# Editing a nanobody against a MoaD/ThiS family protein

The target is a MoaD/ThiS family protein from Candidatus Bathyarchaeota archaeon.

Target sequence: MSVTVKFVGSLRNLTGRGRITLKVDGEKALKEIIDMIIKDFPKTNVLLDPELKNPKPNTLIIVNEKEISVLNGLETIIKDGDEIVFVPVSHGG

Starting nanobody, numbered sequentially rather than by an antibody scheme: QVQLVESGGGLVQAGGSLRLSCAASGITFRINIMAWYRQDPGKQRALVARILRLGNTAYDDSVKGRFTISRDNAKNTVHLQMNSLKPEDTAVYYCNALFVDIDEHYWGQGTQVTVSS

A model of the two together, with the target as the first chain:
């Protein structure tokens, strides 16, 4: 399957790209897609890996225009043609 | 060229209401996130509320239950309904639009909200 991934702000800087296309065998949970991204761009782990962060995520994740909290969170199933957007967020400073 | 124009600010007594409006023009890419920020003197702008293209919202804890953000994608407008206003809500409020495809933020000129006791 083919999935479009978009990075803005500091994630664009850490990956050196505004977008990538992932080729993946079969449908995957979002957490598996994130693990693949961190494997390819290890510096992104500071923003994308929930095990290394505070309990609150510092990155907004949008799948097909919907924020993952109204889907299945990190267990959201990613399908062929899906679009995933990672937006780093900063609250209050 | 993209322009954001805010309106609806002003002076209101504590407990009152205001509705802020922001109209975006010159749009050639979809606006992924529309938001309202506030700025206090000497501080950086802080997020008050944001809304995604399909309606998902988030609010700063200090305004939850009092403020409601909404958007009209056909008109490229965003609104902030501000109820039960308090003196600490006094600030300049800015409209913001994020275009993911070009990684650009656009800002309005700001509108003053003043809440008197």
């Amino acid at each position: 399957m083919s999935v479009t991934v978009k990075f803005v702000g500091s994630l664009r800087n850490l990956t050196g790209r505004g977008r990538i296309t992932l080729k993946v065998d079969g449908e995957k949970a979002l957490k598996e897609i994130i693990d693949m991204i961190i494997k390819d761009f290890p510096k992104t782990n500071v923003l994308l890996d929930p095990e290394l962060k505070n309990p609150k995520p510092n990155t907004l994740i949008i799948v097909n225009e919907k924020e993952i909290s109204v889907l299945n969170g990190l267990e959201t199933i990613i399908k062929d043609g899906d679009e995933i957007v990672f937006v780093p967020v900063s609250h209050g400073g | 060229q993209v322009q954001l124009v805010e309106s609806g600010g002003g002076l209101v007594q504590a407990g009152g209401s205001l509705r802020l409006s922001c109209a975006a023009s010159g749009i050639t890419f979809r606006i992924n996130i529309m938001a309202w920020y506030r700025q206090d003197p000497g501080k950086q702008r802080a997020l008050v509320a944001r809304i995604l293209r399909l309606g998902n919202t988030a609010y700063d804890d200090s305004v939850k239950g009092r403020f409601t953000i909404s958007r009209d994608n056909a008109k490229n407008t965003v609104h902030l309904q501000m109820n039960s206003l308090k003196p600490e809500d006094t600030a300049v409020y800015y409209c913001n639009a994020l275009f993911v495809d070009i990684d650009e933020h656009y800002w309005g000129q700001g509108t003053q909200v003043t809440v008197s006791s």

Every structure and binding outcome here is a prediction from modeled interfaces, with nothing measured.

## CDR1 and CDR3 at the target's strands

The first mutant carries I33L in the nanobody's CDR1, where I33 only grazes the target's L60 and I62. It is predicted to bind worse than the starting sequence, which remains the working design. The complex can no longer be modeled reliably, and such light contacts do not explain why.

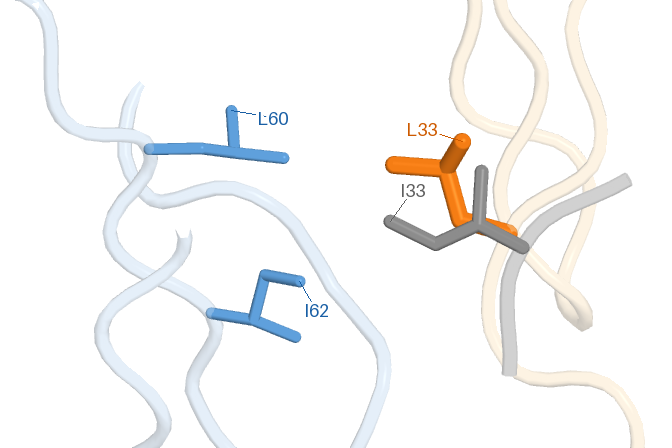
I33L beside target L60 and I62, with the old side chain in gray, the new one in orange and target residues in blue. These views use one predicted model apiece and draw its polar contacts as dashes; a bond that most other predictions lack is treated as absent in the text.

V100A shortens a CDR3 valine that rests against the target's K6, V8 and V85. Predicted affinity is far lower, and no trustworthy binding mode emerges. Alanine probably has too little bulk to cover this largely nonpolar patch.

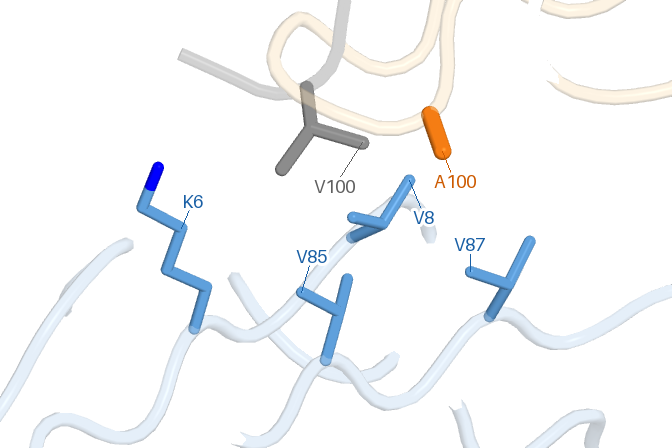
V100A with target K6, V8, V85 and V87.

Nearby in CDR3, L98V replaces a leucine that leans on the target's V87. This mutant comes out behind in the prediction, with its placement uncertain. Valine is also hydrophobic, but it branches closer to the backbone and may not reach V87.

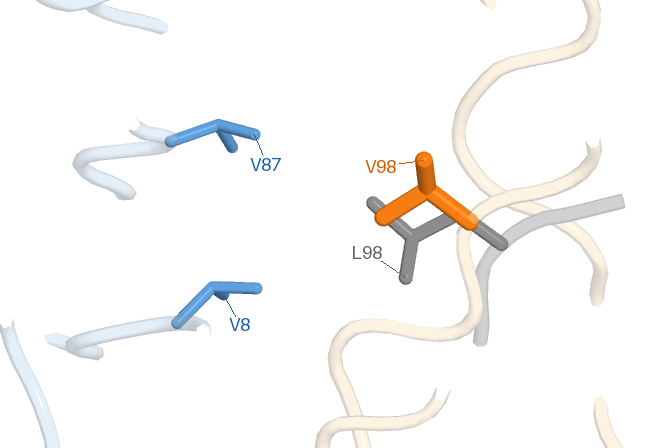
L98V with target V8 and V87.

## CDR2 around E67, and the charges of CDR3

N56T alters a CDR2 asparagine at the fringe of the target's E67 and V70. The edit is predicted to be neutral, and the working design keeps N56. Threonine does settle against E67, but it forms no hydrogen bond and seems to add little.

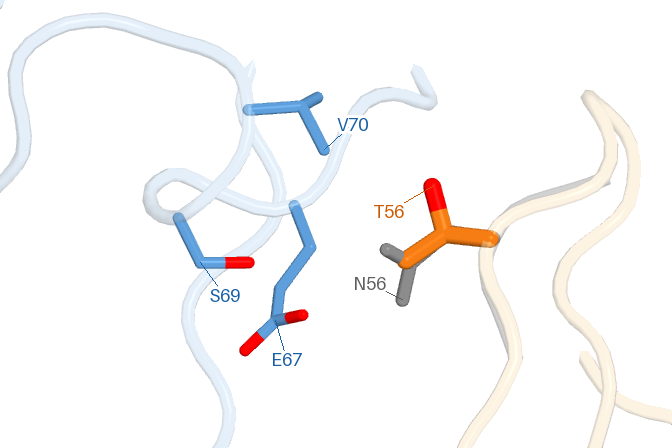
N56T with target E67, S69 and V70.

One mutant combines L54R, F99D, D101Y and D103E. In CDR2, L54 lies against the target's E65 and K66. In CDR3, F99 has no stable contact, while D101 forms salt bridges to target K6 and R19. D103 touches target V8 and R12, pairs with the charge of R12 and hydrogen bonds to the G9 backbone.

The combination is predicted to be highly damaging, and it leaves no dependable model of the complex. Disturbing both aspartates could undo the loop's charge pairing, though no single edit can be blamed.

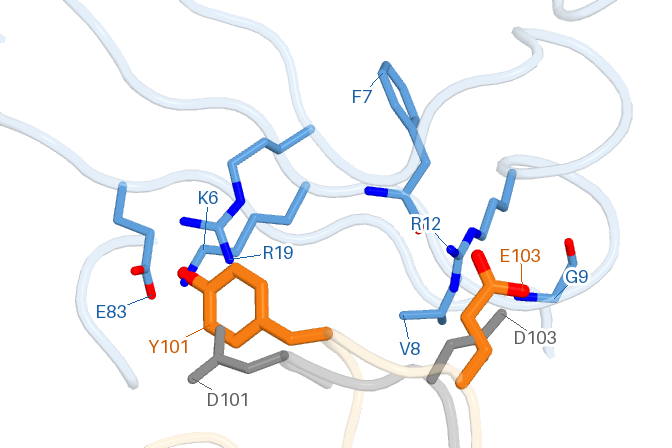
D103E and D101Y laid onto the earlier design's pose, near target K6, G9, R12 and R19.

N56Q lengthens by one methylene the asparagine that skims target E67 and V70. The mutant is predicted to bind better and becomes the working design. Q56 hydrogen bonds to the target's S69 and to both the backbone and side chain of E67, while lying against E67 and V70. The extra length likely brings the amide within reach of partners that asparagine and threonine miss.

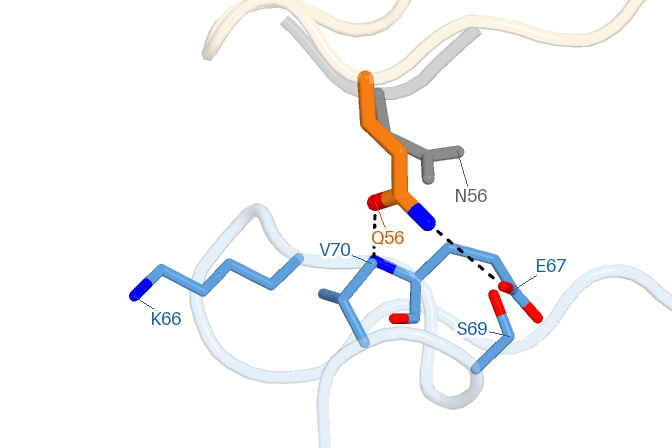
N56Q with target K66, E67, S69 and V70.

R30S, L98G, D101P and D103S arrive together. R30, in CDR1, pairs with the target's E65, L98 covers V87, D101 pairs with K6, and D103 holds V8, G9 and R12. Predicted affinity falls sharply, and the nanobody finds no convincing position. Losing charged and hydrophobic contacts at once is a plausible cause, and glycine and proline may also reshape CDR3.

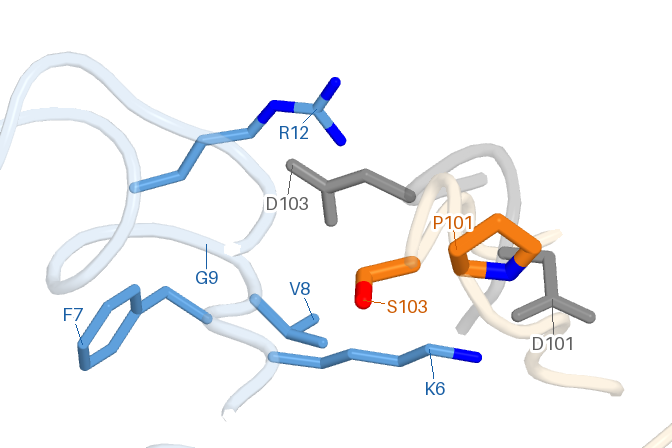
D103S and D101P laid onto the earlier design's pose, near target K6, V8, G9 and R12.

D103E on its own keeps the negative charge but lengthens the side chain that meets target V8, G9 and R12. It comes out far behind in the prediction. The glutamate instead touches the target's G18 and pairs with R19, and the nanobody's V100 loses contact with V8. In this arrangement, the site beside R12 appears to fit only the shorter acid.

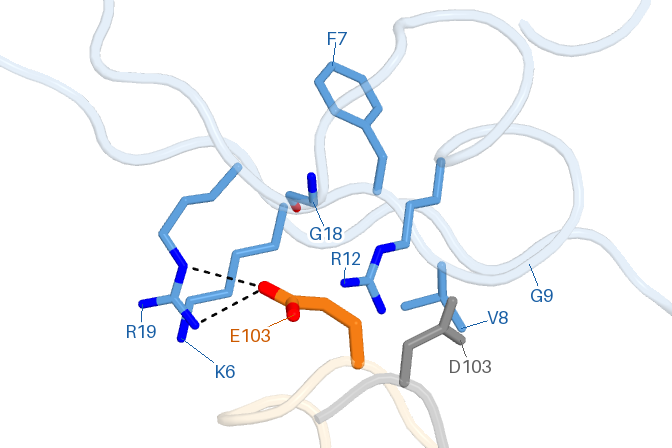
D103E with target V8, G9, R12, G18 and R19.

## Across all three loops

The next mutant brings together N32R, R50W, V100Q and D103E. N32 in CDR1 brushes the target's E65, and R50 in CDR2 rests on L60. V100 covers target K6, V8 and V85, and D103 sits against V8, G9 and R12. This mutant is predicted to bind far better, so all four edits join the working design.

The nanobody shifts on the target. R32 forms a salt bridge with target E83 and lies against V85, despite the like charge of K6 nearby. W50 spans L60 and E67, while Q100 only skims E65. E103 now rests against K6 and pairs with it, and it makes a backbone hydrogen bond with R12, although it sits near the acidic E83.

Elsewhere, the nanobody's I33 settles onto target I62 and V87, and framework R45 gains a backbone hydrogen bond with S90. R30 gives up its salt bridge to E65, L52 leaves I62, and L54 leaves K66. The gain belongs to the edits as a group. D103E is predicted to be damaging alone, so its new partners probably depend on the shifted pose.

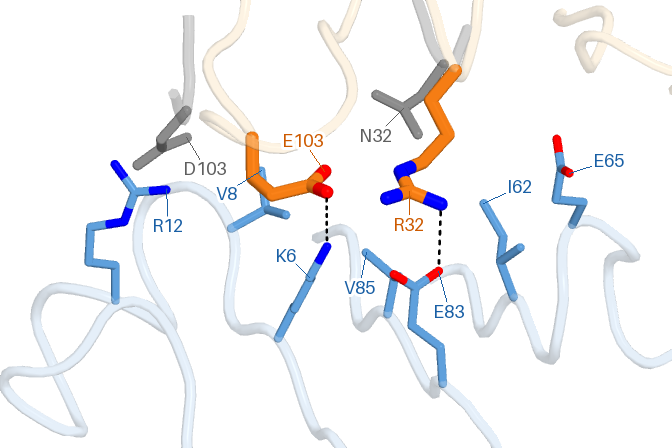
D103E and N32R with target K6, R12, E65, E83 and V85.

Q100V restores valine where glutamine makes only a glancing contact with target E65. The reversal is predicted to be deleterious, so Q100 stays. Valine now finds no lasting partner, and its former patch on K6, V8 and V85 seems out of reach. A polar residue may suit the new surroundings better, though the contacts offer little evidence.

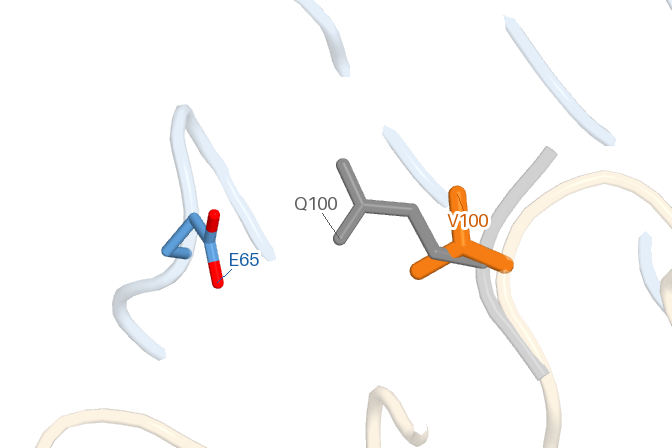
Q100V with target E65.

## CDR2 along the target's E65 to V70 stretch

Q56H puts a ring in place of the glutamine that hydrogen bonds to target E67 and S69 and touches V70. Predicted affinity is much lower. Histidine keeps only the V70 contact, and framework L47 comes away from target V89. The rigid ring probably cannot aim its polar atoms as the flexible amide does.

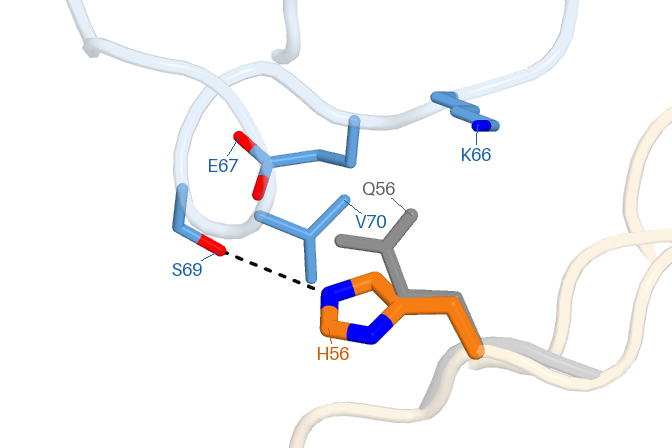
Q56H with target K66, E67, S69 and V70.

L52I moves the branch point of a leucine that lies along the target's K66 and E67. This mutant comes out behind in the prediction. I52 touches I62 and E67 but not K66, and the nanobody's I33 loses V87. Shape seems to matter here, since size and polarity hardly change.

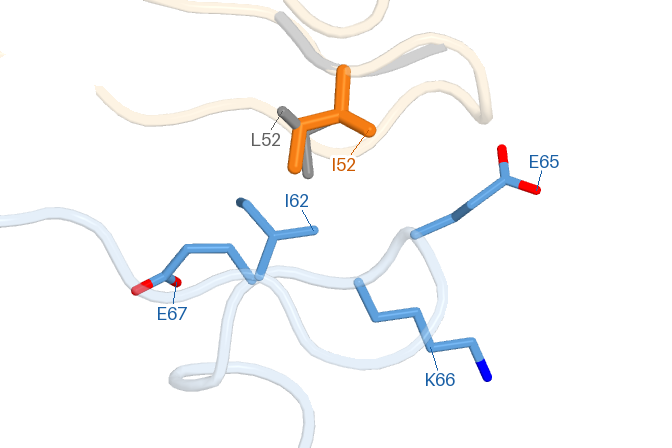
L52I with target I62, E65, K66 and E67.

Q56N returns to the shorter amide at the position that engages target E67, S69 and V70. It is predicted to bind far worse. Asparagine keeps the E67 backbone bond and the V70 contact, but loses the bonds to S69 and the E67 side chain. Although the nanobody's L52 regains I62, the result again suggests that position 56 needs glutamine's reach.

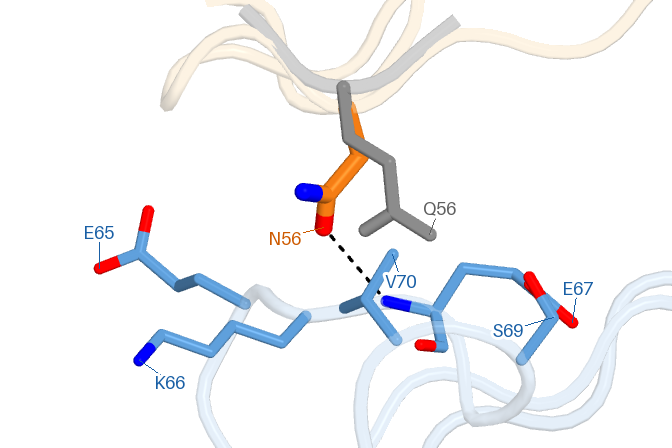
Q56N with target E65, K66, E67, S69 and V70.

## CDR1 over I62 and V85

I33L is tried in the current pose, where I33 presses against the target's I62 and V87. The edit is predicted to be advantageous and is carried forward. L33 makes only faint contact with L60 and I62, but the nanobody's L52 now reaches I62. Leucine may leave its neighbor more room to settle. The same edit comes out behind in the starting design, so its predicted value depends on the surrounding interface.

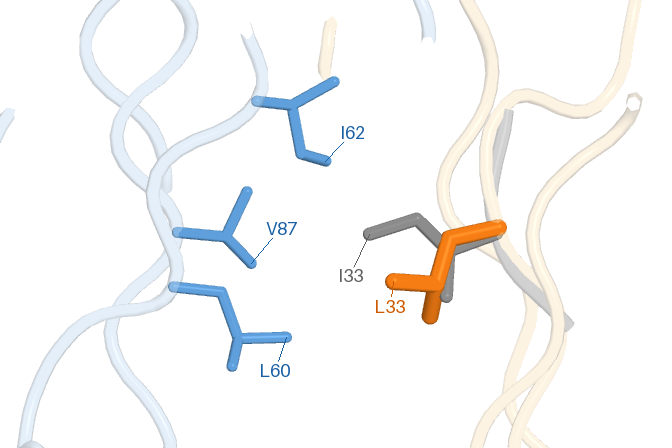
I33L with target L60, I62 and V87.

R32Y replaces the arginine that pairs with target E83, lies across I62 and V85, and sits close to K6. The edit is predicted to be strongly deleterious, and the model cannot place the nanobody with confidence. Tyrosine would remove the repulsion from K6, but it can form no salt bridge. Arginine's charge and long, flexible stem likely outweigh that repulsion.

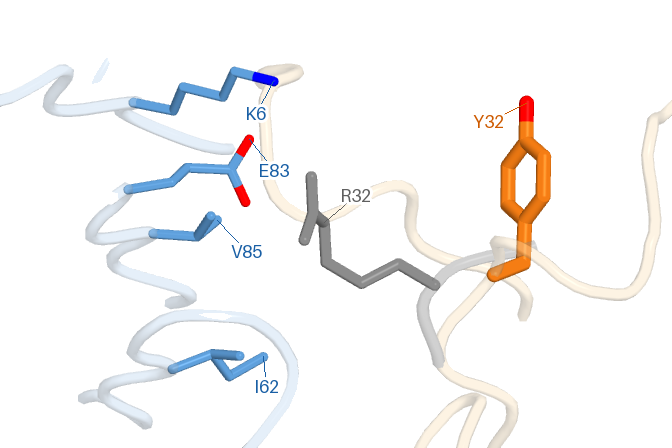
R32Y laid onto the earlier design's pose, near target K6, I62, E83 and V85.

## Position 52, between I62 and E67

L52N introduces a polar group where leucine now nestles among the target's I62, K66 and E67. The mutant falls far behind in the prediction. Asparagine hydrogen bonds to the E65 backbone but gives up leucine's contacts, and the nanobody's R32 loses V85. The new bond is apparently a poor trade for nonpolar packing.

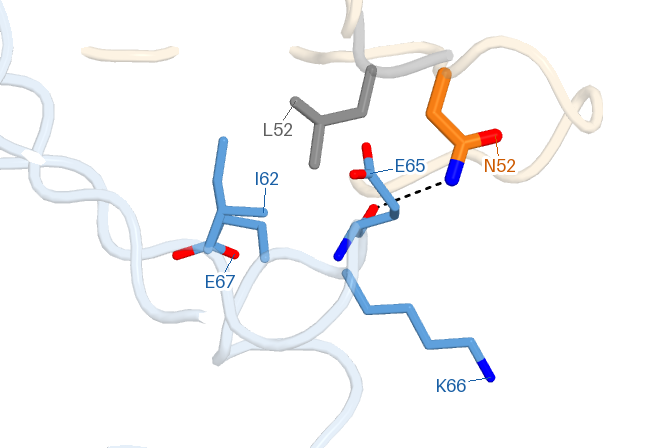
L52N with target I62, E65, K66 and E67.

L52F offers a larger hydrophobic group to the same target residues, I62, K66 and E67. Predicted affinity is far lower. Phenylalanine touches I62 and E67 but misses K66, and the nanobody's W50 loses E67, perhaps crowded by the ring. Of the residues tried here, only leucine makes contact with K66.

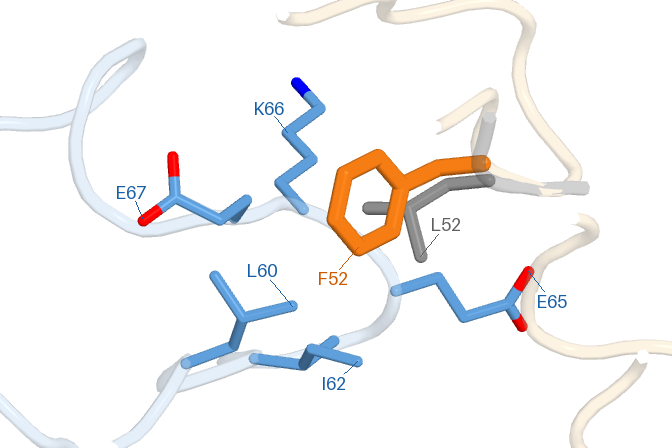
L52F with target L60, I62, E65, K66 and E67.

## CDR2 and CDR3 together

W50R, R53S, Q56D and E103D make up one mutant. W50 covers the target's L60 and E67, R53 pairs with E65, Q56 engages E67 and V70, and E103 holds K6 and R12. The set is predicted to be very damaging and yields no reliable complex. Removing the R53 salt bridge and placing an acid beside E67 could both contribute, but their effects cannot be separated from the other edits.

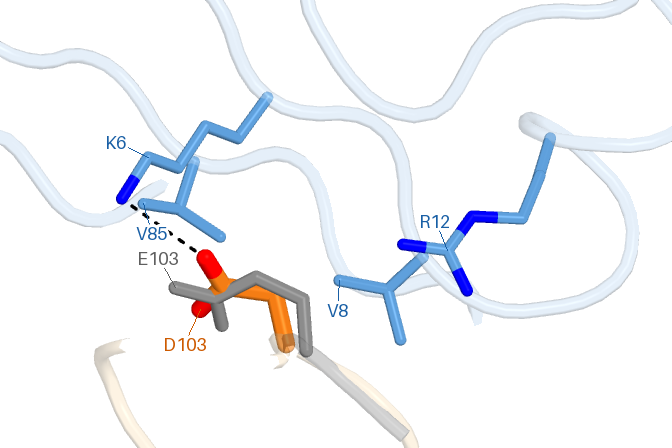
E103D with target K6, V8, R12 and V85.

Another mutant combines L33H, L54F, L98D and I102V. L33 lightly contacts target L60 and I62, L54 lies against E65, L98 covers V8 and V87, and I102 makes a backbone hydrogen bond with R12. It is predicted to bind much worse, with no well-defined placement. An aspartate facing two valines would be costly to bury, though the other edits may share the responsibility.

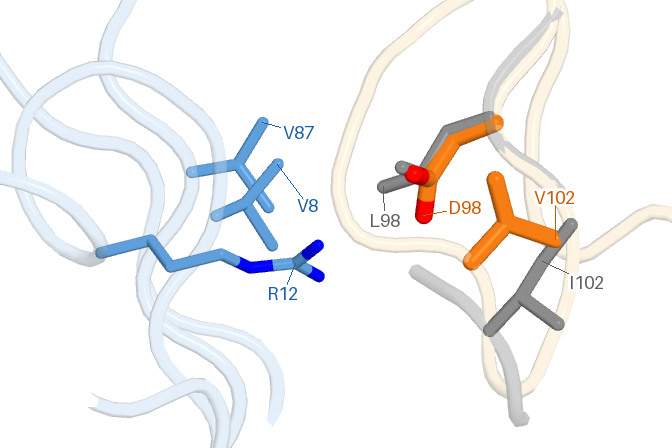
L98D and I102V laid onto the earlier design's pose, near target V8, R12 and V87.

## The interface as a whole

The best design overall carries N32R, I33L, R50W, N56Q, V100Q and D103E. It is predicted to bind far better than the start, and its interface is modeled with confidence.

Final sequence: QVQLVESGGGLVQAGGSLRLSCAASGITFRIRLMAWYRQDPGKQRALVAWILRLGQTAYDDSVKGRFTISRDNAKNTVHLQMNSLKPEDTAVYYCNALFQDIEEHYWGQGTQVTVSS

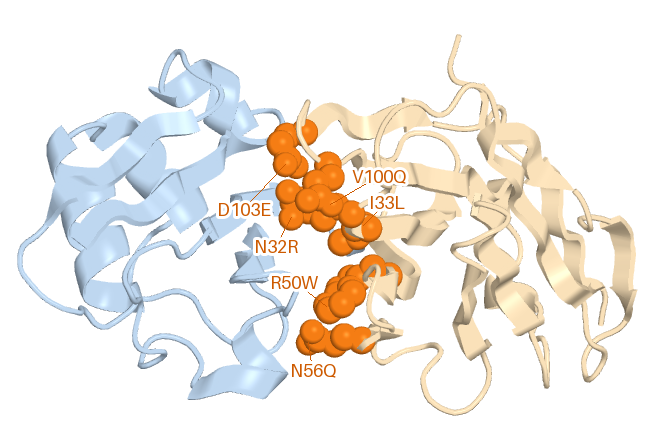
The final complex, with the target in pale blue, the nanobody in pale orange and the side chains that differ from the start as orange spheres.

The predictions favor nonpolar cover for the target's strand residues, ringed by well-placed polar partners. The clearest preferences in the nanobody are R32, which pairs with target E83 while covering I62 and V85; L52, which fits among I62, K66 and E67; and Q56, whose long amide hydrogen bonds to E67. L98 covers target V8 and V87, and it outperforms valine in the starting pose.

Nanobody W50 over target L60, R53 paired with E65, E103 with K6 and E104 with R12 also support the modeled interface, as do framework residues 44 to 47 along target V89 to H91. Their individual contributions in this pose remain untested.

The predictions argue against a shorter or ring-shaped residue in place of Q56, a polar, β-branched or aromatic replacement for L52, and tyrosine at 32. At positions 33, 100 and 103, the preferred side chain appears to depend on the pose. L33, Q100 and E103 belong with the shifted arrangement, and any such choice is worth retesting when the binder moves.